# Edits to a helical minibinder against archaeal FAD synthase

The starting design is a 69-residue minibinder that lays its long second helix against an archaeal FAD synthase, with its third helix adding contacts alongside. Every statement about binding comes from a computed assessment of a predicted structure, and nothing is measured.

Target sequence: MQTVMVAGTFDVLHKGHEFFLKEAKKHGTRLVVIVARDESVERFKGRKPLYSEQARVDALRKLGIADEAMLGHKGDIFEVIGEVKPDIICLGYDQRVGEEELAKELKRRNIPARVVRLPSHEPHIYKSSKLRPSSVP

Starting design: NQEEEEEEGRLSREELEAIIEIIMDTFMIVAEILVRRYGPAVEEIVKRLMREAEEALERAMERILEAQQ

Co-folded model of the target and the binder:
């Protein structure tokens, strides 16, 4: 069994989120989605999500792509990593700095999960100023 | 036809907002790591950087939407 974990807000589910989750699922046999708590989103993004954290979990469960969806821990996302014990953690888009910082923190905490960036085809769109079209060819 | 030819290669505002959300969620993970490692003194700096990044992404979104017009 290869457990893949993603973490995120997942406020209003759209085909962009579906694509991201399906890409993450390809890396393993079990996909666990960690939903950011309302408090964490407001703290770092300066505004509350449109939907409550429980509603966001419920919507992910209804979507049916992930094998599990659950709330993250307040104040320390790494506590939930210890409970899920993922083999792979996927980050959205090609964010090299995010991958490097997460990998360093996992090593410092002695967590053997591998970090994978998704999707890997157009790095320019997510380097602070552009978005990547996600439509089919 | 099921393929929706006019939709090929175009992103809706909602799709672009989802992409921005996913990008900003990675920044939030890094922000949590940095704040925990270096303490509350860096929190305001990290939050400011995240806000600036999101605003830049939103401007890019508007340019993409305008170019698709």
């Amino acid at each position: 069994m290869q457990t893949v974990m993603v973490a995120g807000t997942f406020d209003v589910l759209h085909k962009g989120h579906e694509f991201f989750l399906k890409e993450a699922k390809k890396h393993g046999t079990r996909l666990v989605v960690i939903v950011a708590r309302d408090e964490s989103v407001e703290r770092f993004k300066g505004r509350k999500p449109l939907y409550s954290e429980q509603a966001r979990v419920d919507a992910l469960r209804k979507l049916g792509i992930a094998d599990e969806a659950m709330l993250g821990h307040k104040g320390d996302i790494f506590e939930v990593i210890g409970e899920v014990k993922p083999d792979i953690i996927c980050l959205g888009y090609d964010q090299r700095v995010g991958e490097e910082e997460l990998a360093k923190e996992l090593k410092r905490r002695n967590i053997p999960a591998r970090v994978v960036r998704l999707p890997s085809h157009e790095p320019h769109i997510y380097k602070s100023s552009k978005l990547r079209p996600s439509s089919v060819p | 036809n099921q393929e929706e030819e006019e939709e090929e290669g175009r992103l809706s505002r909602e799709e672009l907002e989802a992409i921005i959300e996913i990008i900003m969620d990675t920044f939030m993970i890094v922000a949590e790591i940095l704040v925990r490692r270096y303490g509350p003194a860096v929190e305001e700096i990290v939050k400011r950087l995240m806000r600036e990044a999101e605003e830049a992404l939103e401007r890019a979104m508007e340019r993409i939407l305008e170019a698709q017009q």

Near the middle of helix 2, binder E21 hydrogen-bonds to target H17 and to the backbone of F10 and D11, while binder D25 hydrogen-bonds to target T9 and pairs with K45. Binder I19, I22 and I23 gather around target Y93, and several side chains from helices 2 and 3 surround target F44. Toward the end of helix 2, binder I33 rests against target F78, L102 and E105.

Each variant is made from the baseline, meaning the best design so far, and is compared with it. Edits always refer to the binder.

## R10L, V35A and L57V

Together, R10L, V35A and L57V leave predicted affinity about the same. Loop residue R10 only grazes target S135, and neither its replacement nor position 57 in helix 3 holds a steady contact. In helix 2, alanine at 35 still meets target F44, which suggests that a smaller side chain suffices there. The starting design remains the baseline.

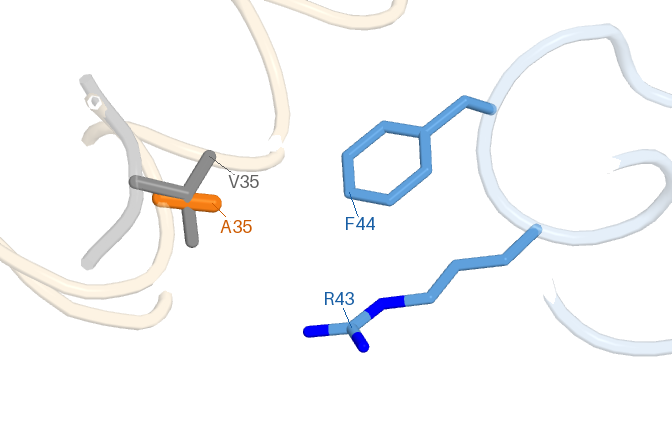
V35A beside target R43 and F44, with the old side chain in gray, the new one in orange and target residues in blue. In every panel, a dashed line is a polar contact in that particular model; the text counts only contacts that most of the models share.

## R10H, M28T and R36K

The variant carrying R10H, M28T and R36K is predicted to bind much as the baseline does. Histidine at 10 makes no lasting contact, and threonine at 28 keeps methionine's contact with target F44. Lysine at 36 loses arginine's hydrogen bond to the target G75 backbone but preserves its electrostatics, pairing with target D76 while lying near the positive R109. The pose shifts, and the edits are not kept.

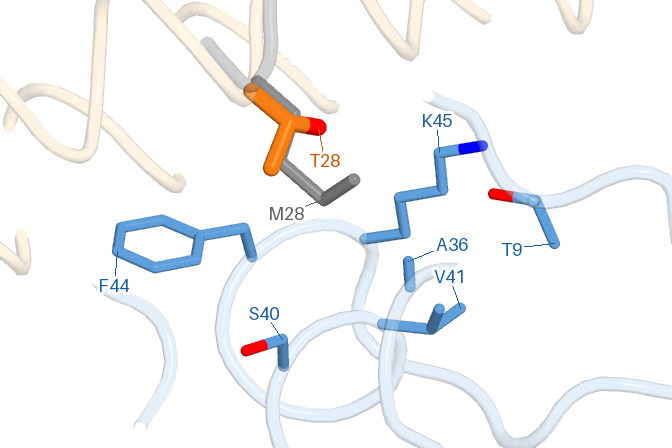
M28T with target V41, F44, K45 and their neighbours.

## E8I

E8I has no appreciable effect on predicted affinity. The original glutamate in helix 1 has no stable partner, and isoleucine only brushes target E122, so the added hydrophobic surface probably finds little to bury against. E8 stays.

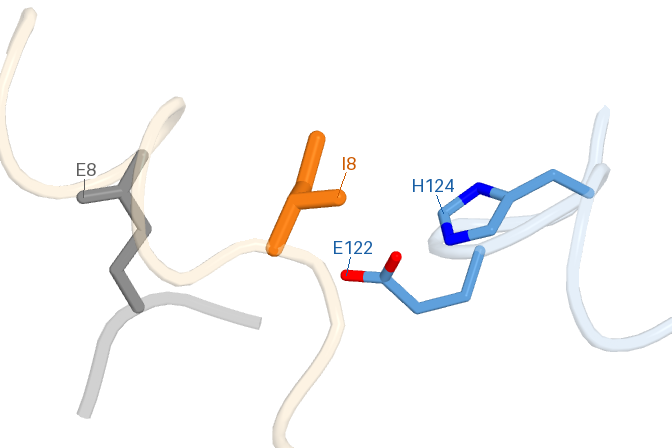
E8I near target E122 and H124, with the old binder laid onto the new pose.

## E8W

With E8W, predicted binding is again essentially unchanged. Even this large aromatic side chain makes only glancing contact with target E122. The pose shifts and binder T26 loses its hydrogen bond to target Q95, with no evident net cost. The edit is set aside.

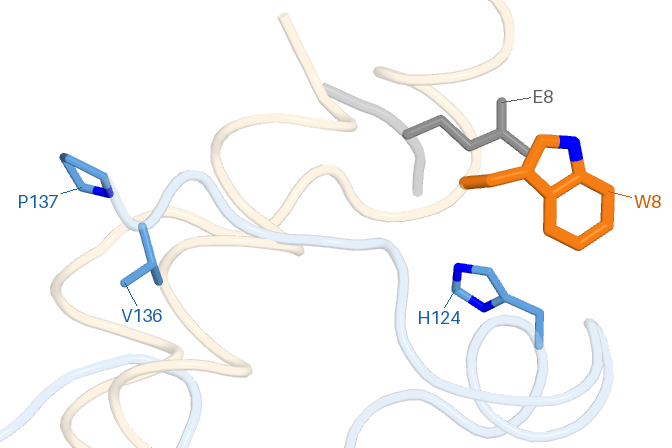
E8W with target H124, V136 and P137.

## A31S, K47A and E54D

Combining A31S, K47A and E54D is predicted to impair binding. In helix 3, K47 lies against target R43 and hydrogen-bonds to its backbone, whereas alanine hardly reaches it. Aspartate at 54, one methylene shorter than glutamate, loses the salt bridge to target R47. Serine at 31 still meets target F44 but brings a hydroxyl to a nonpolar contact.

Losing two polar links from helix 3 plausibly outweighs the new contacts, which include binder E32 with target I77, although no edit is tested alone. The baseline stands.

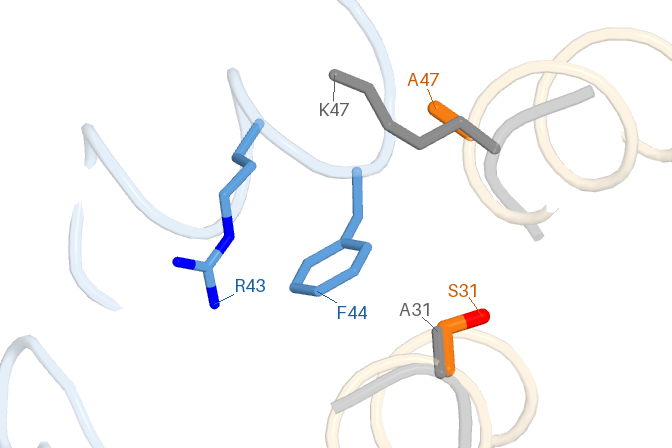
K47A and A31S beside target R43 and F44.

## R36Q

Predicted affinity is higher with R36Q. Arginine at this position, late in helix 2, hydrogen-bonds to the target G75 backbone and forms a salt bridge with target D76, but it also sits close to target R109. Glutamine gives up both bonds and hydrogen-bonds to R109 instead.

The likely benefit is that a neutral amide turns a repulsive neighbour into a partner. This fits the earlier variant containing R36K, which keeps the charge and shows no predicted gain. R36Q enters the baseline.

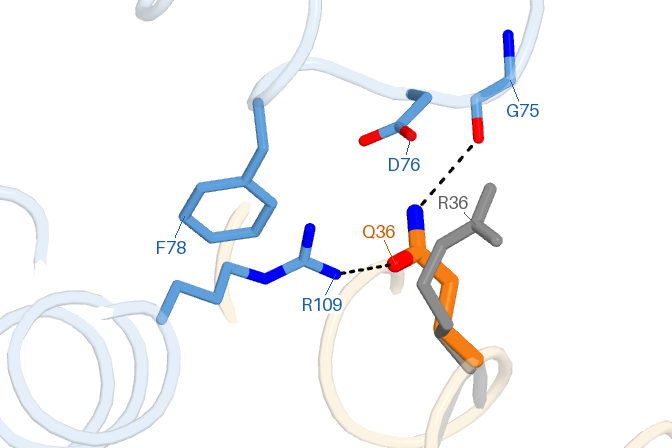
R36Q among target G75, D76, F78 and R109.

## A53T

A53T makes little difference to predicted binding. The helix 3 alanine just skims target S134, and threonine finds no steady contact. Elsewhere, the hydrogen bonds from binder T26 and the I23 backbone to target Q95 disappear, suggesting that neither is essential. The edit is not carried forward.

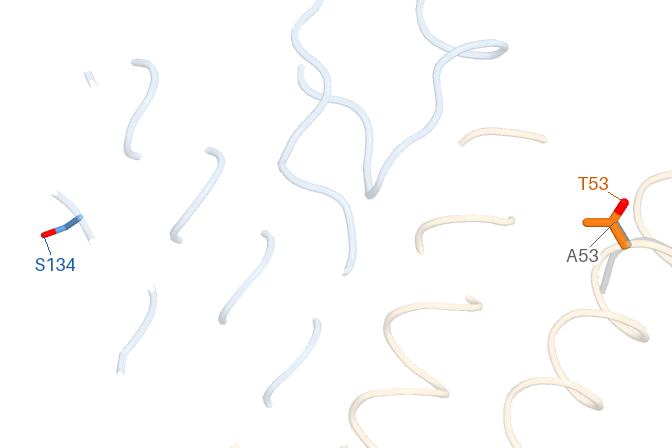
A53T with target S134.

## I19L, T26I and K47I

I19L, T26I and K47I together bring a predicted loss. Leucine at 19 keeps its contact with target Y93 but loses L131. Isoleucine at 26 touches target G92 in place of L91 and lacks the hydroxyl that bonds to Q95. Isoleucine at 47 stays on target F44 but lets go of R43.

Binder I23 also loses its contacts with target Q95. Since the Q95 hydrogen bonds are dispensable in A53T, poorer packing may matter more, but the three edits cannot be separated. None is kept.

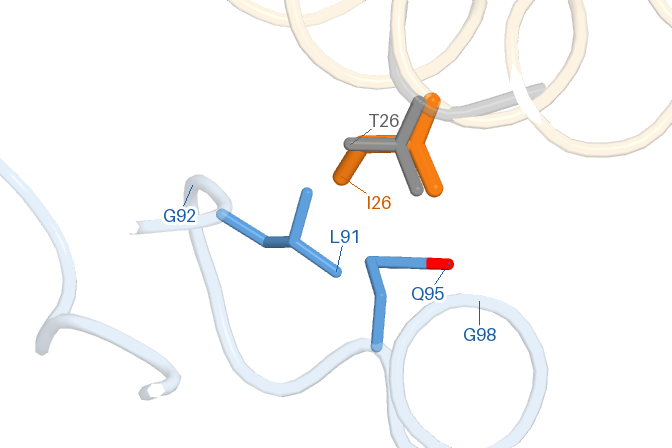
T26I with target L91, G92, Q95 and G98.

## E8R

Reversing a charge with E8R leaves predicted affinity level with the baseline. Arginine only grazes target E122 and H124, and a salt bridge between binder R37 and target E101 appears elsewhere without evident benefit. Aliphatic, aromatic and basic replacements all behave alike, so position 8 seems peripheral. It remains glutamate.

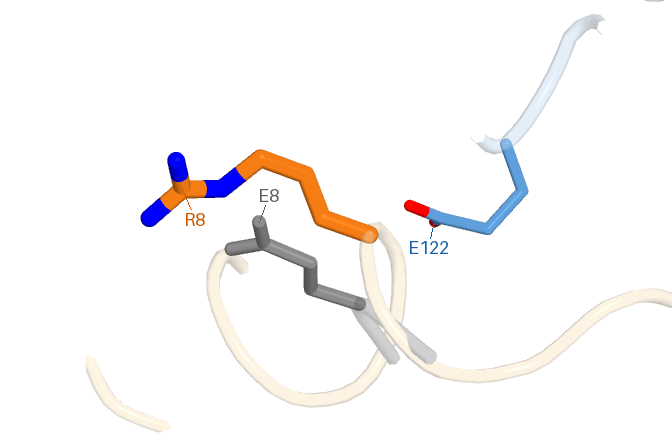
E8R near target E122.

## E43M

E43M yields neither a predicted gain nor a loss. The helix 3 glutamate forms a salt bridge with target R43, while methionine lies against both R43 and F44. Binder V46 also gains contact with target F44 as binder V35 loses it. Nonpolar packing appears to compensate for the lost charge pair, and the baseline is retained.

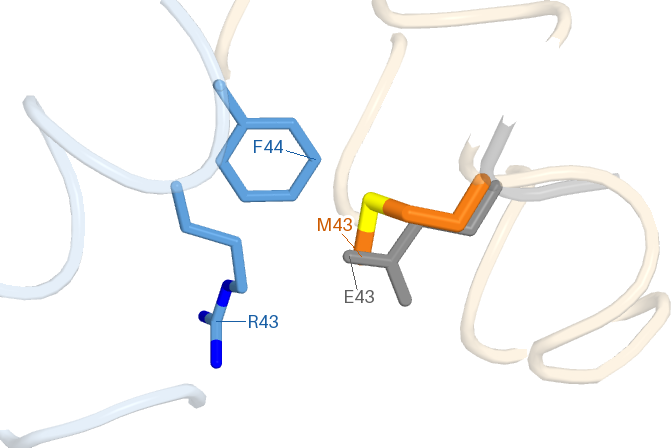
E43M beside target R43 and F44.

## E21R, A31S and R37M

Predicted affinity is far lower with E21R, A31S and R37M. The variant cannot be placed reliably on the target, so its new contacts are unknown. In the baseline, E21 bonds to target H17 and the backbone of F10 and D11, A31 touches target F44, and R37 pairs with target E105.

Backbone NH groups suit a carboxylate, and arginine cannot accept their hydrogen bonds. E21R is therefore a plausible cause, though the other edits may contribute. All three are discarded.

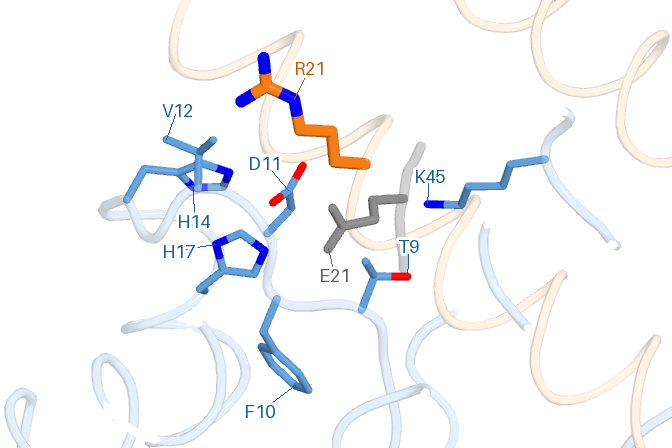
E21R with target T9, F10, D11, H17 and nearby residues.

## L11E, E32Q and A60E

The set L11E, E32Q and A60E is predicted to improve binding. Loop residue 11 goes from resting on target I125 to merely brushing H124 and I125. Glutamine at 32 touches target F44 just as glutamate does, and position 60 loses its faint contact with target K130 and L131.

These contacts do not explain the result. Removing a negative charge in the vicinity of target D76 might help, but E32Q is not tested alone. All three edits join R36Q in the baseline.

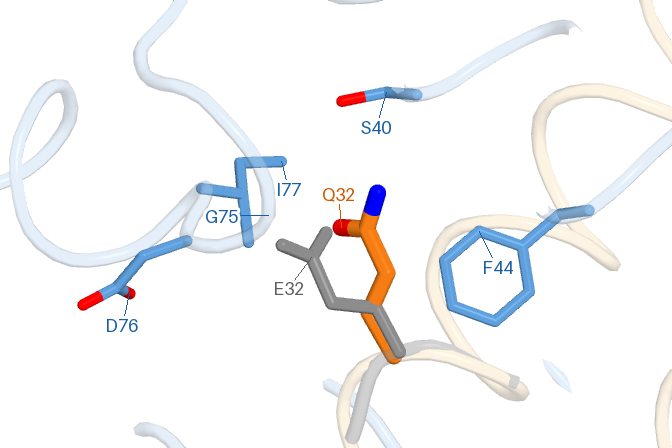
E32Q with target S40, F44, G75, D76 and I77.

## F27L

Predicted binding holds steady with F27L. Both phenylalanine and leucine at this helix 2 position make only marginal contact with target Q95, so the ring appears to add little here. Binder K47 loses its hydrogen bond to the target R43 backbone without a clear penalty. F27 is retained.

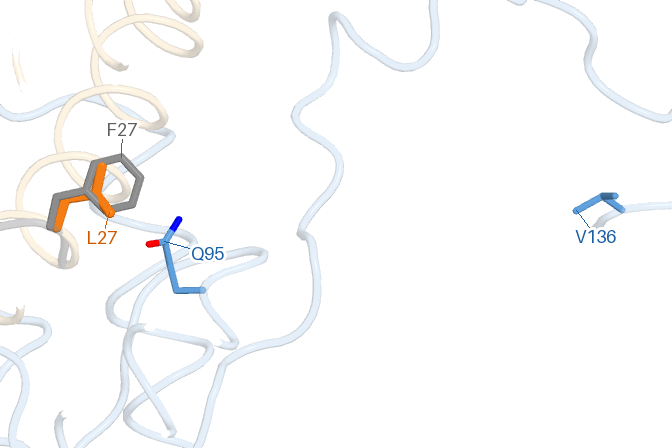
F27L near target Q95 and V136.

## I22L, F27Y and E54D

I22L, F27Y and E54D jointly leave predicted affinity about where it is. Leucine at 22 stays against target F20 but exchanges H17 and Y93 for F10, and tyrosine at 27 reaches target P133. Aspartate at 54 keeps the salt bridge to target R47 this time, so the shorter acid can evidently span the gap in some settings. The baseline does not change.

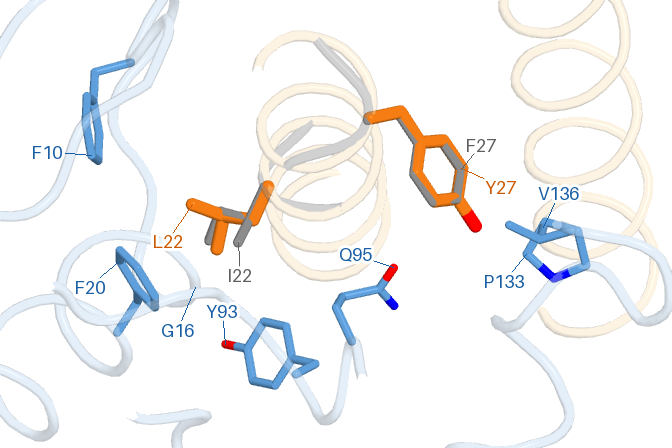
I22L and F27Y with target residues including F10, F20, Y93 and P133.

## K47R

The conservative edit K47R is neutral for predicted binding. Arginine preserves lysine's hydrogen bond to the target R43 backbone and its contact with F44, and adds packing against R43. Either long, basic side chain seems to serve, whereas alanine and isoleucine occur only in combinations with a predicted loss. Lysine stays.

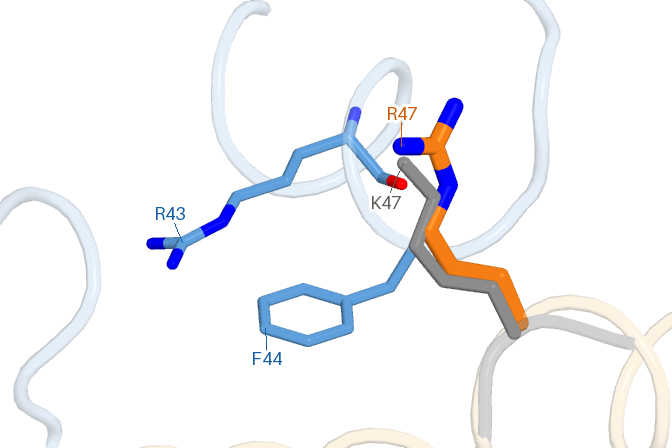
K47R beside target R43 and F44.

## E21S, I23N and I33K

A large predicted loss follows from E21S, I23N and I33K. Serine at 21 makes none of glutamate's hydrogen bonds to target F10, D11 and H17, presumably because it is too short. Asparagine at 23 keeps target Y93 but loses Q95. Lysine at 33 gains a salt bridge to target E101 while abandoning the hydrophobic F78 and L102.

Both a polar anchor and a nonpolar patch are disrupted, and either could account for much of the effect. The edits are rejected.

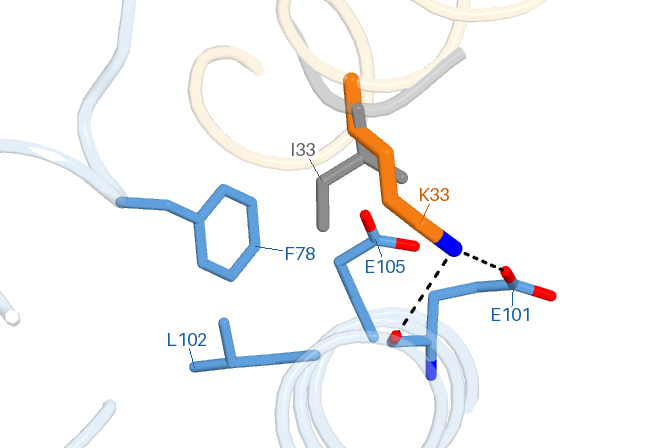
I33K among target F78, E101, L102 and E105.

## L34R

L34R produces a predicted gain. Leucine at this helix 2 position has no steady target contact, whereas arginine lies along target E101 and forms a salt bridge with it. Unlike lysine at 33, it reaches this acid without replacing a hydrophobic contact, which probably explains the benefit. L34R is carried forward.

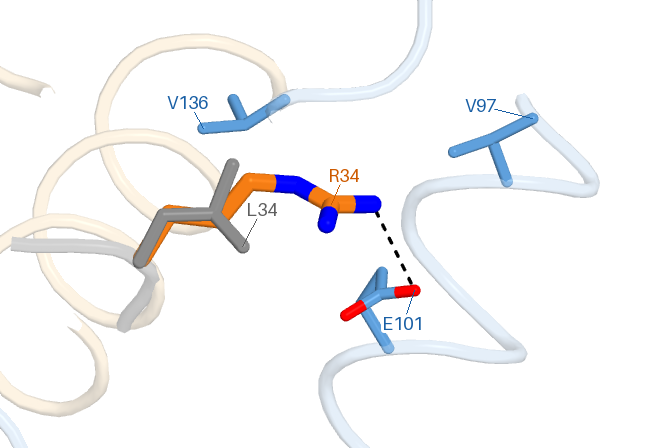
L34R with target V97, E101 and V136.

## The design with L11E, E32Q, L34R, R36Q and A60E

The best design overall carries these five edits. Its predicted affinity is far higher than that of the starting design, and its interface is modelled with confidence.

Final design: NQEEEEEEGRESREELEAIIEIIMDTFMIVAQIRVQRYGPAVEEIVKRLMREAEEALEREMERILEAQQ

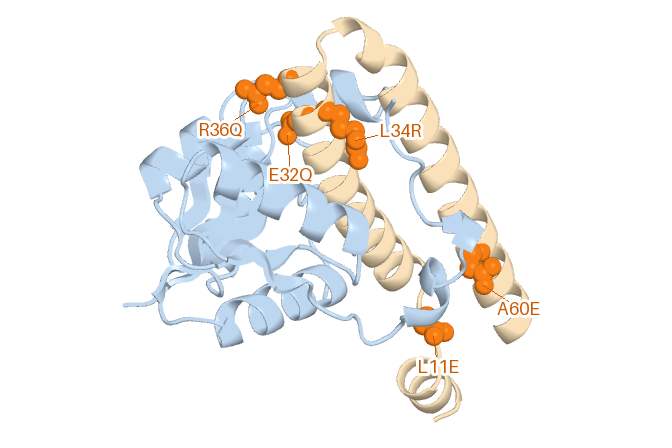
The whole final complex, with the target in pale blue, the binder in pale orange and side chains that differ from the start as orange spheres.

## What this target wants from a binder

The predictions favor a helix that presents acids at binder positions 21 and 25 to the target's T9–D11 loop, H17 and K45. Around them, they favor hydrophobic side chains at 19, 22 and 23 near target Y93 and F20, and at 33 against target F78 and L102. The case for binder D25 rests on contacts alone, since it is never edited.

Target F44 is enclosed by binder positions 28, 31, 32, 35, 47 and 50, several of which tolerate substitution. A long, basic residue at 47 suits the target R43 backbone, and an acid at 54 suits target R47. The clearest single-edit evidence favors arginine at 34, facing target E101, and a neutral amide at 36, facing target R109.

The predictions argue against a positive charge at binder position 36 and show nothing to gain from the replacements tried at 8 or 53. With less certainty, because the edits come in groups, they disfavor serine at 31, isoleucine at 26, a charge at 33 and a nonpolar residue at 47. Both of the largest predicted losses include replacement of binder E21, making its carboxylate the first feature to preserve.